The starting design is a 63-residue minibinder modelled against a YbaB/EbfC DNA-binding family protein from Pilimelia. Its structures and all the outcomes below are computed predictions, with no experimental measurement behind them.

Target: MTLTGATRDGAAWDGAGDGGARGGAAHGGDVDEAWLEEAAARYRRIGQLRARLDRAAHEIEVTVRSPDELVEVRVTAAGAIVDVCLAAGACARPVTELATSIKVAVGSAIDGAQWARRKIERDLFVDYETLTPHPTASRDPR

Starting binder: PEYILRLRIEGDPSEEEVEKAAFALAAFYRDADPDDPDFSSYRVSIRPDEDGVTVTLILDFPD

Predicted starting complex, target first:
């Protein structure tokens, strides 16, 4: 998964105060409301797309089988385990081997779910800037 | 709090096999060593069907 557009990482590179020409430069307070409305709209759109991503991640399911095909696991793209299915004869194995097969299948399912979540994210955020700034921004004043 | 997990076992497992599978899954879910059974509260509901057994595992974790 490579960069989609390197020039978009500086989306705020509006060059406010660029000394070449005075056209469109923000000065004083009058332009602040238009700029703030644009920023708020952009922030709100990102929030709406994140909400759609979270919803889709809980609805999309990934199914994986362990390499020995004794265990099949279904997880959501958010990583939650939905179902576990054991093939006939799986329970004849020692409990530690069965637990290992479950662990391997879940690990593979989580990897697939991460891949699926990234695909959903790409599809939903086709024309937005990078989302890296806010995955852990949990500054709620509440 | 309670977590509800569904586990399906194909074929005709014995009660011992069902119990083993439920224990293995519960141990994995609690991130506990399978040798440490201190998630001492879980219930099992077993429903046979045409080609297997569906086990509903209810895990009760302390707060």
């Amino acid at each position: 998964m490579t960069l989609t557009g390197a020039t978009r990482d500086g989306a705020a590179w509006d060059g406010a105060g660029d000394g070449g020409a005075r056209g469109g430069a923000a000065h004083g307070g009058d332009v602040d409301e238009a700029w703030l409305e644009e920023a708020a709209a952009r922030y709100r759109r990102i929030g709406q797309l994140r909400a759609r991503l979270d919803r889709a991640a809980h609805e999309i399911e990934v199914t994986v089988r362990s390499p020995d095909e004794l265990v099949e696991v279904r997880v959501t793209a958010a990583g939650a385990i939905v179902d576990v299915c054991l093939a006939a004869g799986a329970c004849a194995r020692p409990v530690t081997e069965l637990a290992t097969s479950i662990k391997v299948a879940v690990g593979s399912a989580i990897d697939g779910a991460q891949w699926a979540r990234r695909k959903i994210e790409r599809d939903l955020f086709v024309d937005y800037e990078t989302l890296t700034p806010h995955p852990t921004a949990s500054r709620d004043p509440r | 709090p309670e977590y509800i997990l569904r586990l399906r076992i194909e074929g005709d497992p014995s009660e011992e096999e069902v119990e083993k599978a439920a224990f293995a899954l519960a141990a994995f879910y609690r991130d506990a060593d399978p040798d440490d059974p201190d998630f001492s509260s879980y219930r099992v509901s077993i429903r046979p069907d045409e080609d297997g057994v569906t086990v509903t595992l209810i895990l009760d974790f302390p707060d």

The binder's first strand runs alongside a target strand, with binder R6, R8 and E10 making backbone hydrogen bonds to target V84 and L86. The binder's first helix lies against the target's helical stretch from C91 to V106. Each round mutates the parent, the best design so far, and is compared with it.

## Round 1

Binder R6 forms a salt bridge with target D83, near the like-charged R74. R8 touches target C85, I9 touches L86 and C91, and A24 touches L98 and A99. Is R6S+R8I+I9G+A24L predicted to help, hurt or be neutral?

Result: It hurts, and no reliable pose emerges. Glycine removes a hydrophobic side chain and loosens the backbone, which may weaken the pairing strand, though any of the mutations could contribute.

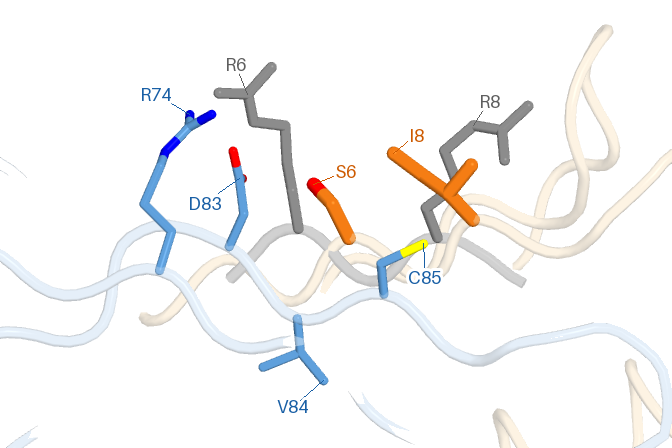
R8I and R6S laid onto the parent's pose near target R74, D83, V84 and C85, with old side chains gray, new ones orange and target residues blue. Dashes in these pictures mark polar contacts in a single prediction; the text follows the consensus of the predictions, so the two can differ.

## Round 2

Binder R6 pairs with target D83, L7 rests on V84 and L86, and F28 meets I81, I102, K103 and V106. How would you characterise the effect of R6W+L7V+F28D on binding?

Result: Unfavourable: predicted binding suffers, and the binder's placement is uncertain. Aspartate would bring charge to a largely hydrophobic patch, one plausible cost.

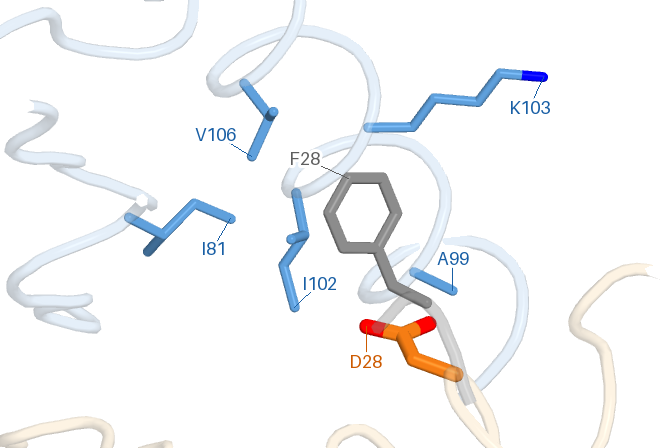
F28D laid onto the parent's pose, with target I81, I102, K103 and V106.

## Round 3

Binder L7 touches target V84 and L86, E10 touches C85 and A87, and A24 touches L98 and A99. K20 hydrogen-bonds to the backbone of target C91 and R93. May I ask whether L7Y+E10F+K20M+A24M is bad news for binding?

Result: Yes, the prediction is worse, with no dependable pose. The larger side chains at 7 and 24 may crowd the interface.

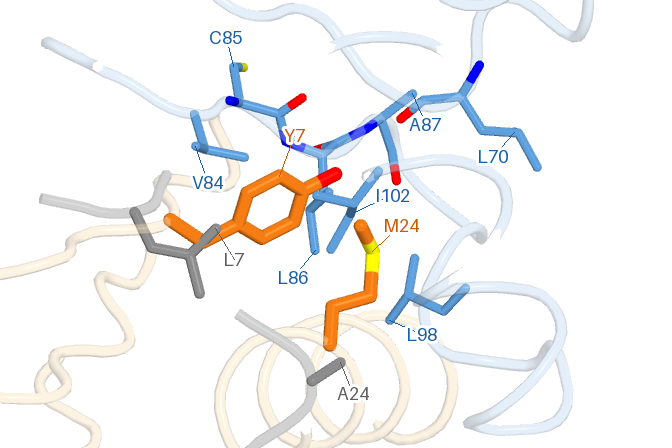
A24M and L7Y laid onto the parent's pose, near target V84, L86, L98 and I102.

## Round 4

Binder R8 lies against target C85 while its backbone bonds to V84 and L86. How would you rate R8F: helpful, harmful or neutral?

Result: Helpful, by the prediction, and it becomes the parent. F8 keeps the same contacts, and binder K20 now also rests on target C91. Phenylalanine favours strands and may cover the cysteine better than a flexible, charged arginine.

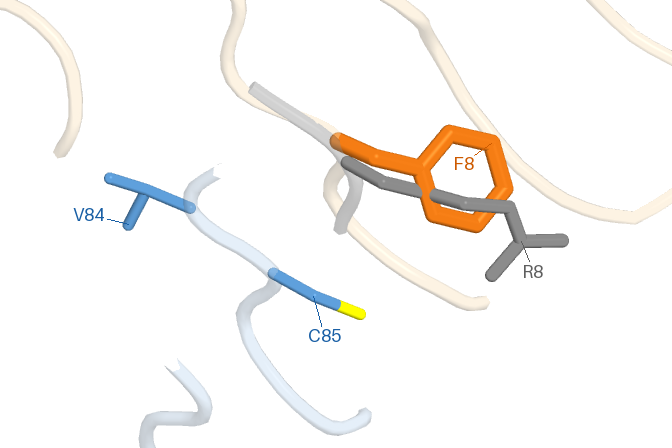
R8F beside target V84 and C85.

## Round 5

Binder R6 pairs with target D83, F8 covers C85, and A24 faces L98 and A99. What effect would you expect R6W+F8L+A24K to have on binding?

Result: Very unfavourable: predicted binding suffers greatly, and no pose can be trusted. Lysine at 24 would push a long, charged side chain against nonpolar neighbours, a possible cause alongside the lost ring at 8.

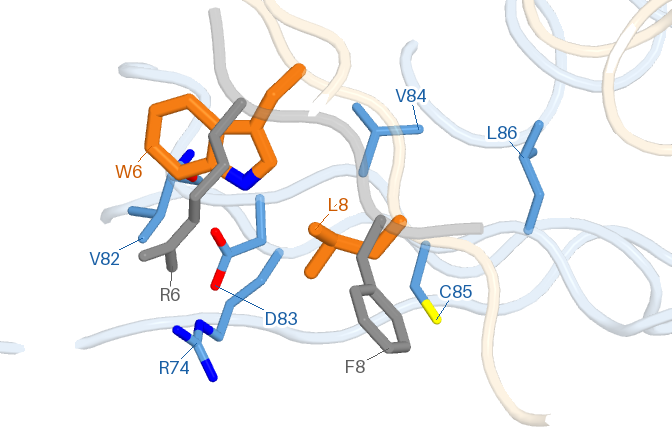
F8L and R6W laid onto the parent's pose, near target R74, D83, V84 and C85.

## Round 6

Binder F8 and E10 both touch target C85, E17 touches C91, and L25 sits on V84. Is F8N+E10R+E17H+L25E bad news for binding?

Result: Yes, the prediction is far worse, and the placement is unresolved. Trading hydrophobic side chains at 8 and 25 for polar ones probably weakens the packing along the target strand.

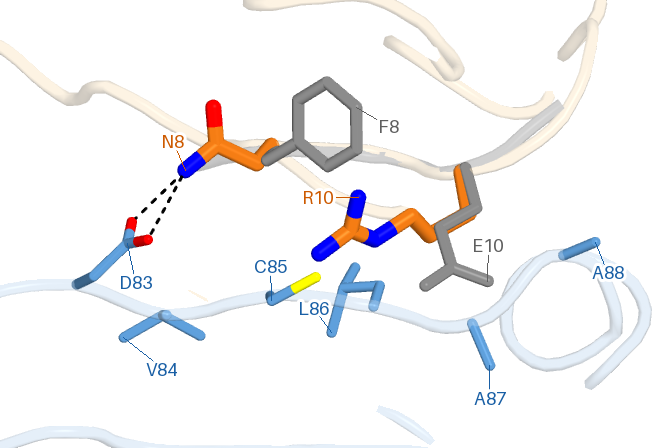
F8N and E10R near target C85, L86, A87 and A88.

## Round 7

Binder E10 touches target C85 and A87. K20 bonds to the backbone of target C91 and R93 and lies against P94 and V95, while A21 only grazes L86, C91 and L98. Does E10K+K20L+A21S help, hurt or do neither?

Result: It is predicted to hurt badly, leaving no credible pose. Leucine's side chain cannot hydrogen-bond, and serine adds polarity near hydrophobic residues, but the cause cannot be singled out.

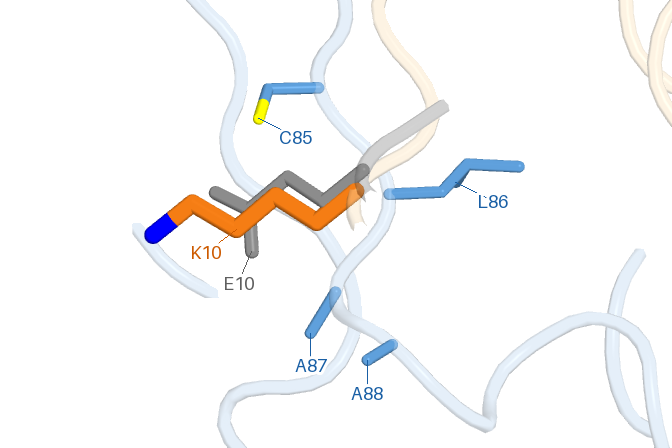
E10K beside target C85, L86, A87 and A88.

## Round 8

Binder L7 meets target V84 and L86, E10 meets C85 and A87, F28 meets I102, K103 and V106, and Y29 meets I81. How would you characterise L7D+E10Q+F28N+Y29R?

Result: Strongly unfavourable for computed binding, with no settled pose. The mutations make much of the binder's hydrophobic face polar or charged, which likely suits the target's valines, leucines and isoleucines poorly.

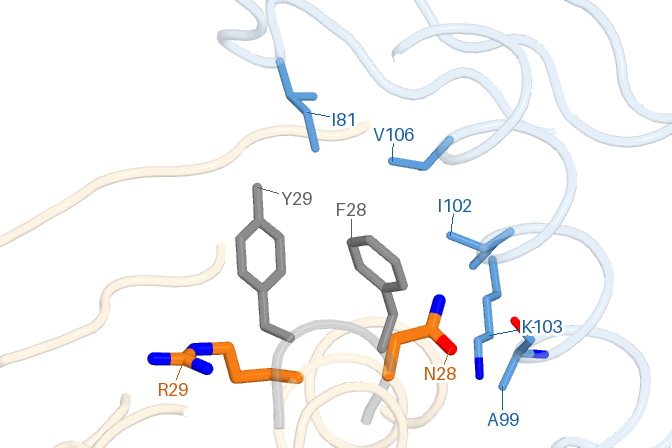
F28N and Y29R laid onto the parent's pose, with target I81, I102, K103 and V106.

## Round 9

Binder F8 covers target C85, K20 reaches C91 and R93 through V95, and A24 faces L98 and A99. Would F8M+K20I+A24L be bad news for binding?

Result: Yes, very bad news in the prediction, and the binder finds no reliable position. All the replacements are hydrophobic, so greasiness alone is not enough. Shape may matter, particularly where leucine replaces the small alanine.

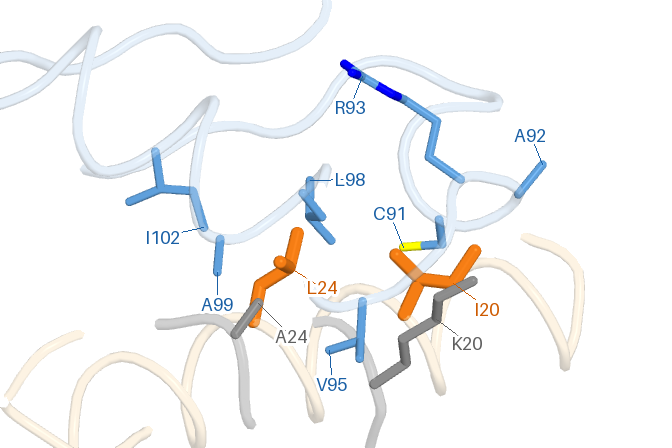
K20I and A24L laid onto the parent's pose, near target C91, R93, V95, L98 and A99.

## Round 10

Binder I9 rests on target L86. How would you rate I9V: helpful, harmful or neutral?

Result: Harmful, by the prediction, and the pose becomes uncertain. Valine keeps the branching but is one carbon shorter, which suggests that this position needs isoleucine's reach, whether for the target or for the binder's own core.

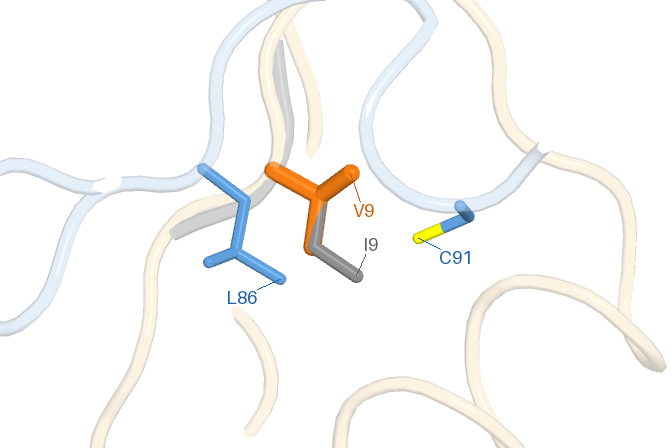
I9V near target L86 and C91.

## Round 11

Binder Y29 leans on target I81. What effect would you expect Y29F to have on binding?

Result: Neutral: predicted binding is about the same, and the parent stays. F29 still meets I81, and binder E10 picks up target A88. The ring appears to make this contact without needing the hydroxyl.

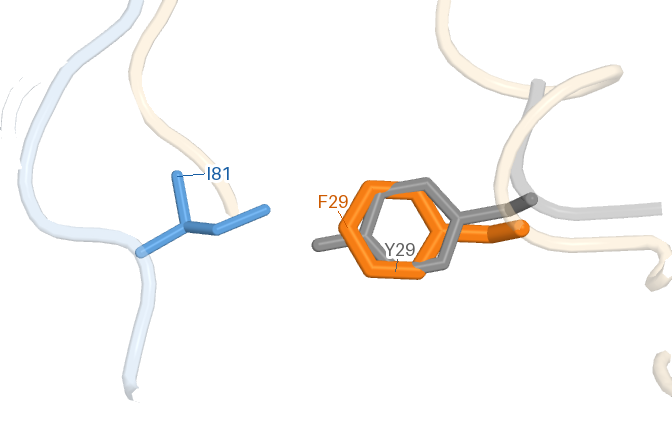
Y29F beside target I81.

## Round 12

Binder F28 lies against target I102, K103 and V106. May I ask whether F28A is bad news for binding?

Result: No, it is very good news: the prediction is far better, and this becomes the parent. A28 still touches I102 and K103. Elsewhere, binder L5 gains target I81, E10 gains A88, and D31 gains K103. The ring may have propped the helices apart, whereas alanine lets them settle together without adding the polarity of aspartate or asparagine.

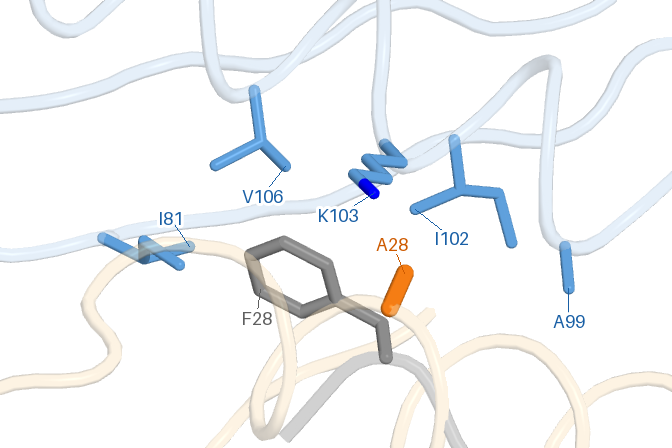
F28A with target I81, A99, I102, K103 and V106.

## Round 13

Binder E17 touches target C91, A24 touches L98 and A99, L25 touches V84 and I102, and D31 forms a salt bridge with K103. Does E17I+A24L+L25F+D31E help, hurt or do neither?

Result: It is predicted to hurt badly. I17 keeps C91 and E31 keeps the salt bridge, while L24 adds target I102 and F25 adds I81 and V106. However, binder K20 loses its hold on C91 and R93. The extra bulk may shift the helix, so added contacts need not mean a better fit.

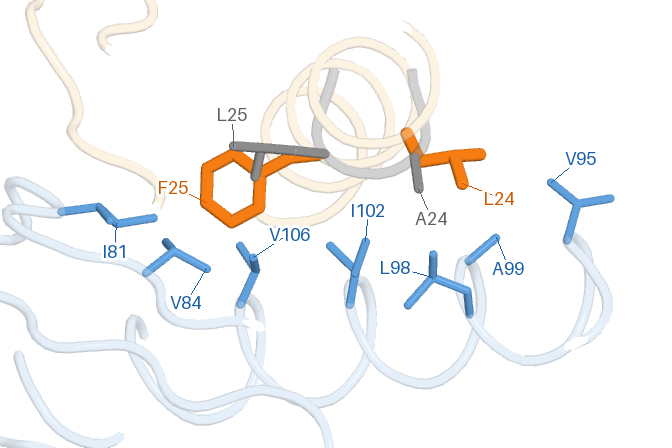
A24L and L25F among target I81, V84, L98, A99, I102 and V106.

## Round 14

Binder R6 and D31 form salt bridges with target D83 and K103 respectively. E10 touches target C85, A87 and A88, and E17 touches C91. How would you characterise R6V+E10D+E17D+D31T?

Result: Unfavourable: predicted binding suffers. V6 touches D83 without a salt bridge, D10 loses C85 and A88, D17 keeps C91, and T31 has no lasting contact. The strand's backbone bonds survive, so the shorter reach at 10 and the lost charge at 31 are plausible costs.

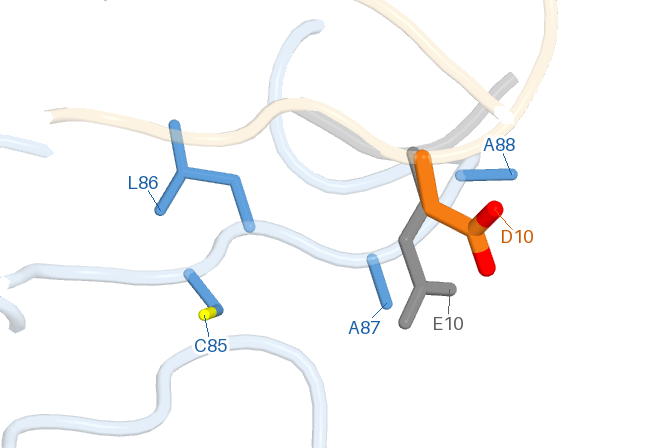
E10D beside target C85, L86, A87 and A88.

## Round 15

Binder I4 makes no persistent target contact, and E17 touches target C91. K20 bonds to the backbone of target C91 and R93 and rests on C91 and V95. Is I4V+E17D+K20D bad news for binding?

Result: No, it is predicted to be good news, and it becomes the parent. V4 stays out of contact, D17 keeps C91, and D20 keeps only V95. Binder E10 gains a hydrogen bond to the backbone of target A88 and A28 gains V106, while F23 loses V95 and A24 loses L98.

The lysine's hydrogen bonds prove dispensable here. Acidic residues might suit the neighbourhood of target R93, but no salt bridge appears, and the contacts do not clearly explain the gain.

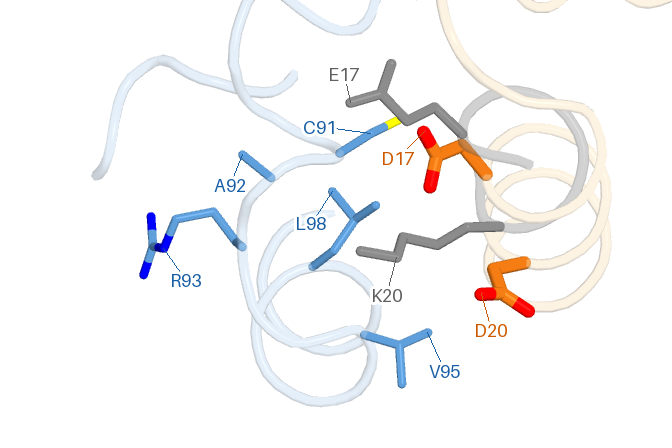
K20D and E17D near target C91, R93, V95 and L98.

## Round 16

Binder R6 pairs with target D83, F8 covers C85, E10 meets A87 and A88, and A28 sits against I102, K103 and V106. How would you rate R6Q+F8N+E10K+A28R: helpful, harmful or neutral?

Result: Very harmful, by the prediction, with no trustworthy pose. Arginine restores bulk at 28 and puts a positive charge near target K103, while asparagine removes the ring at 8. Either could contribute.

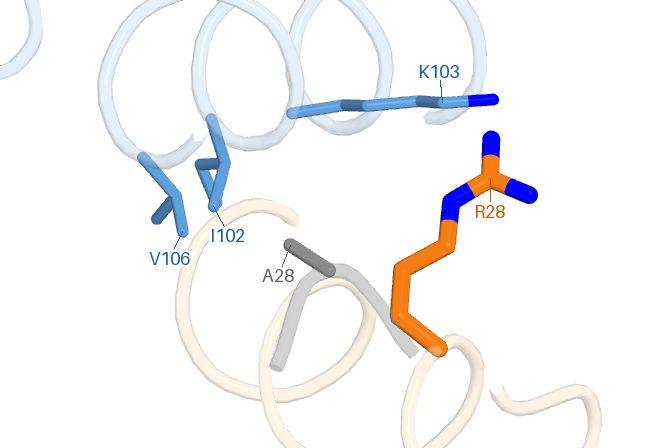
A28R laid onto the parent's pose, with target I102, K103 and V106.

## Round 17

Binder R6 has its salt bridge to target D83 and its backbone bond to V84. E10 bonds to the backbone of target L86 and A88, F23 has no stable contact, and D31 pairs with K103. What effect would you expect from R6P+E10R+F23E+D31E?

Result: Favourable: predicted binding improves, and this becomes the parent. P6 gives up both the salt bridge and the backbone bond, resting on target V82 instead. R10 keeps the L86 bond, loses the A88 bond, and lies across C85, A87 and A88. E23 stays clear of the target, and E31 keeps the K103 salt bridge.

Proline may stiffen the strand, and glutamate may suit an exposed position 23. No mutation can take the credit alone, and E10R and D31E both appeared earlier in losing combinations.

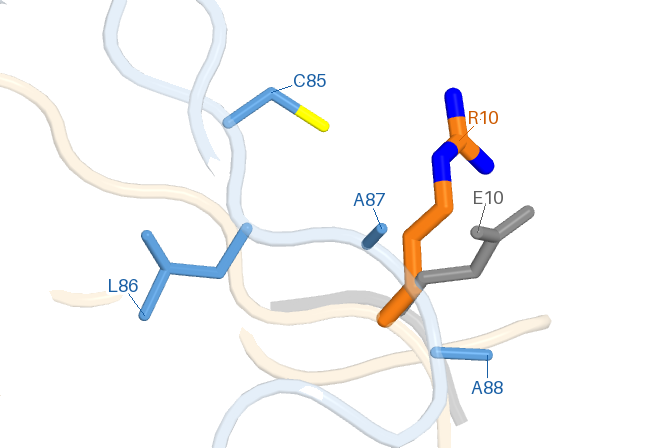
E10R beside target C85, L86, A87 and A88.

## Round 18

Binder Y3 just brushes target A80 and I81. May I ask whether Y3M is bad news for binding?

Result: No, it is neither good nor bad in the prediction, and the parent stays. M3 makes no lasting contact, which suggests that this position contributes little.

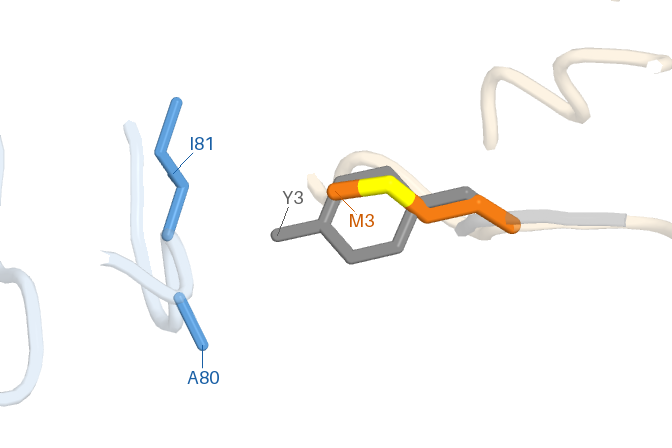
Y3M near target A80 and I81.

## What the target wants

The best design comes from round 17 and carries I4V+R6P+R8F+E10R+E17D+K20D+F23E+F28A+D31E. It is predicted to bind far better than the start, with a confidently modelled interface.

Final binder: PEYVLPLFIRGDPSEEDVEDAAEALAAAYREADPDDPDFSSYRVSIRPDEDGVTVTLILDFPD

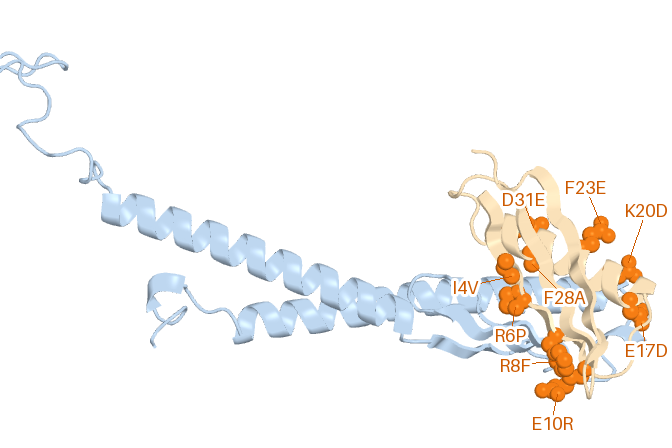
The final complex, with the target pale blue, the binder pale orange and the side chains that differ from the start shown as orange spheres.

The predictions favour a binder strand paired to target V84 and L86 through the backbone at positions 8 and 10. They favour phenylalanine over arginine at 8 and isoleucine over valine at 9. Binder L5, P6, L7 and L25 supply hydrophobic packing along target I81 to L86, and a long side chain at 10 reaches A87 and A88. The salt bridge to target D83 is not essential.

On the binder helix, the clearest preference is for a small nonpolar residue at 28, facing target I102, K103 and V106. Alanine stays at 24, and either tyrosine or phenylalanine serves at 29, against target I81. The best design also has aspartates at 17 and 20, by target C91 and V95, and an acid at 31 paired with K103.

The predictions argue against shortening I9 or restoring the ring at 28. More tentatively, since these were tested only in combination, they disfavour bulk at 24, hydrophobic replacements at 20, and polar or charged side chains at 7, 8, 25 and 28.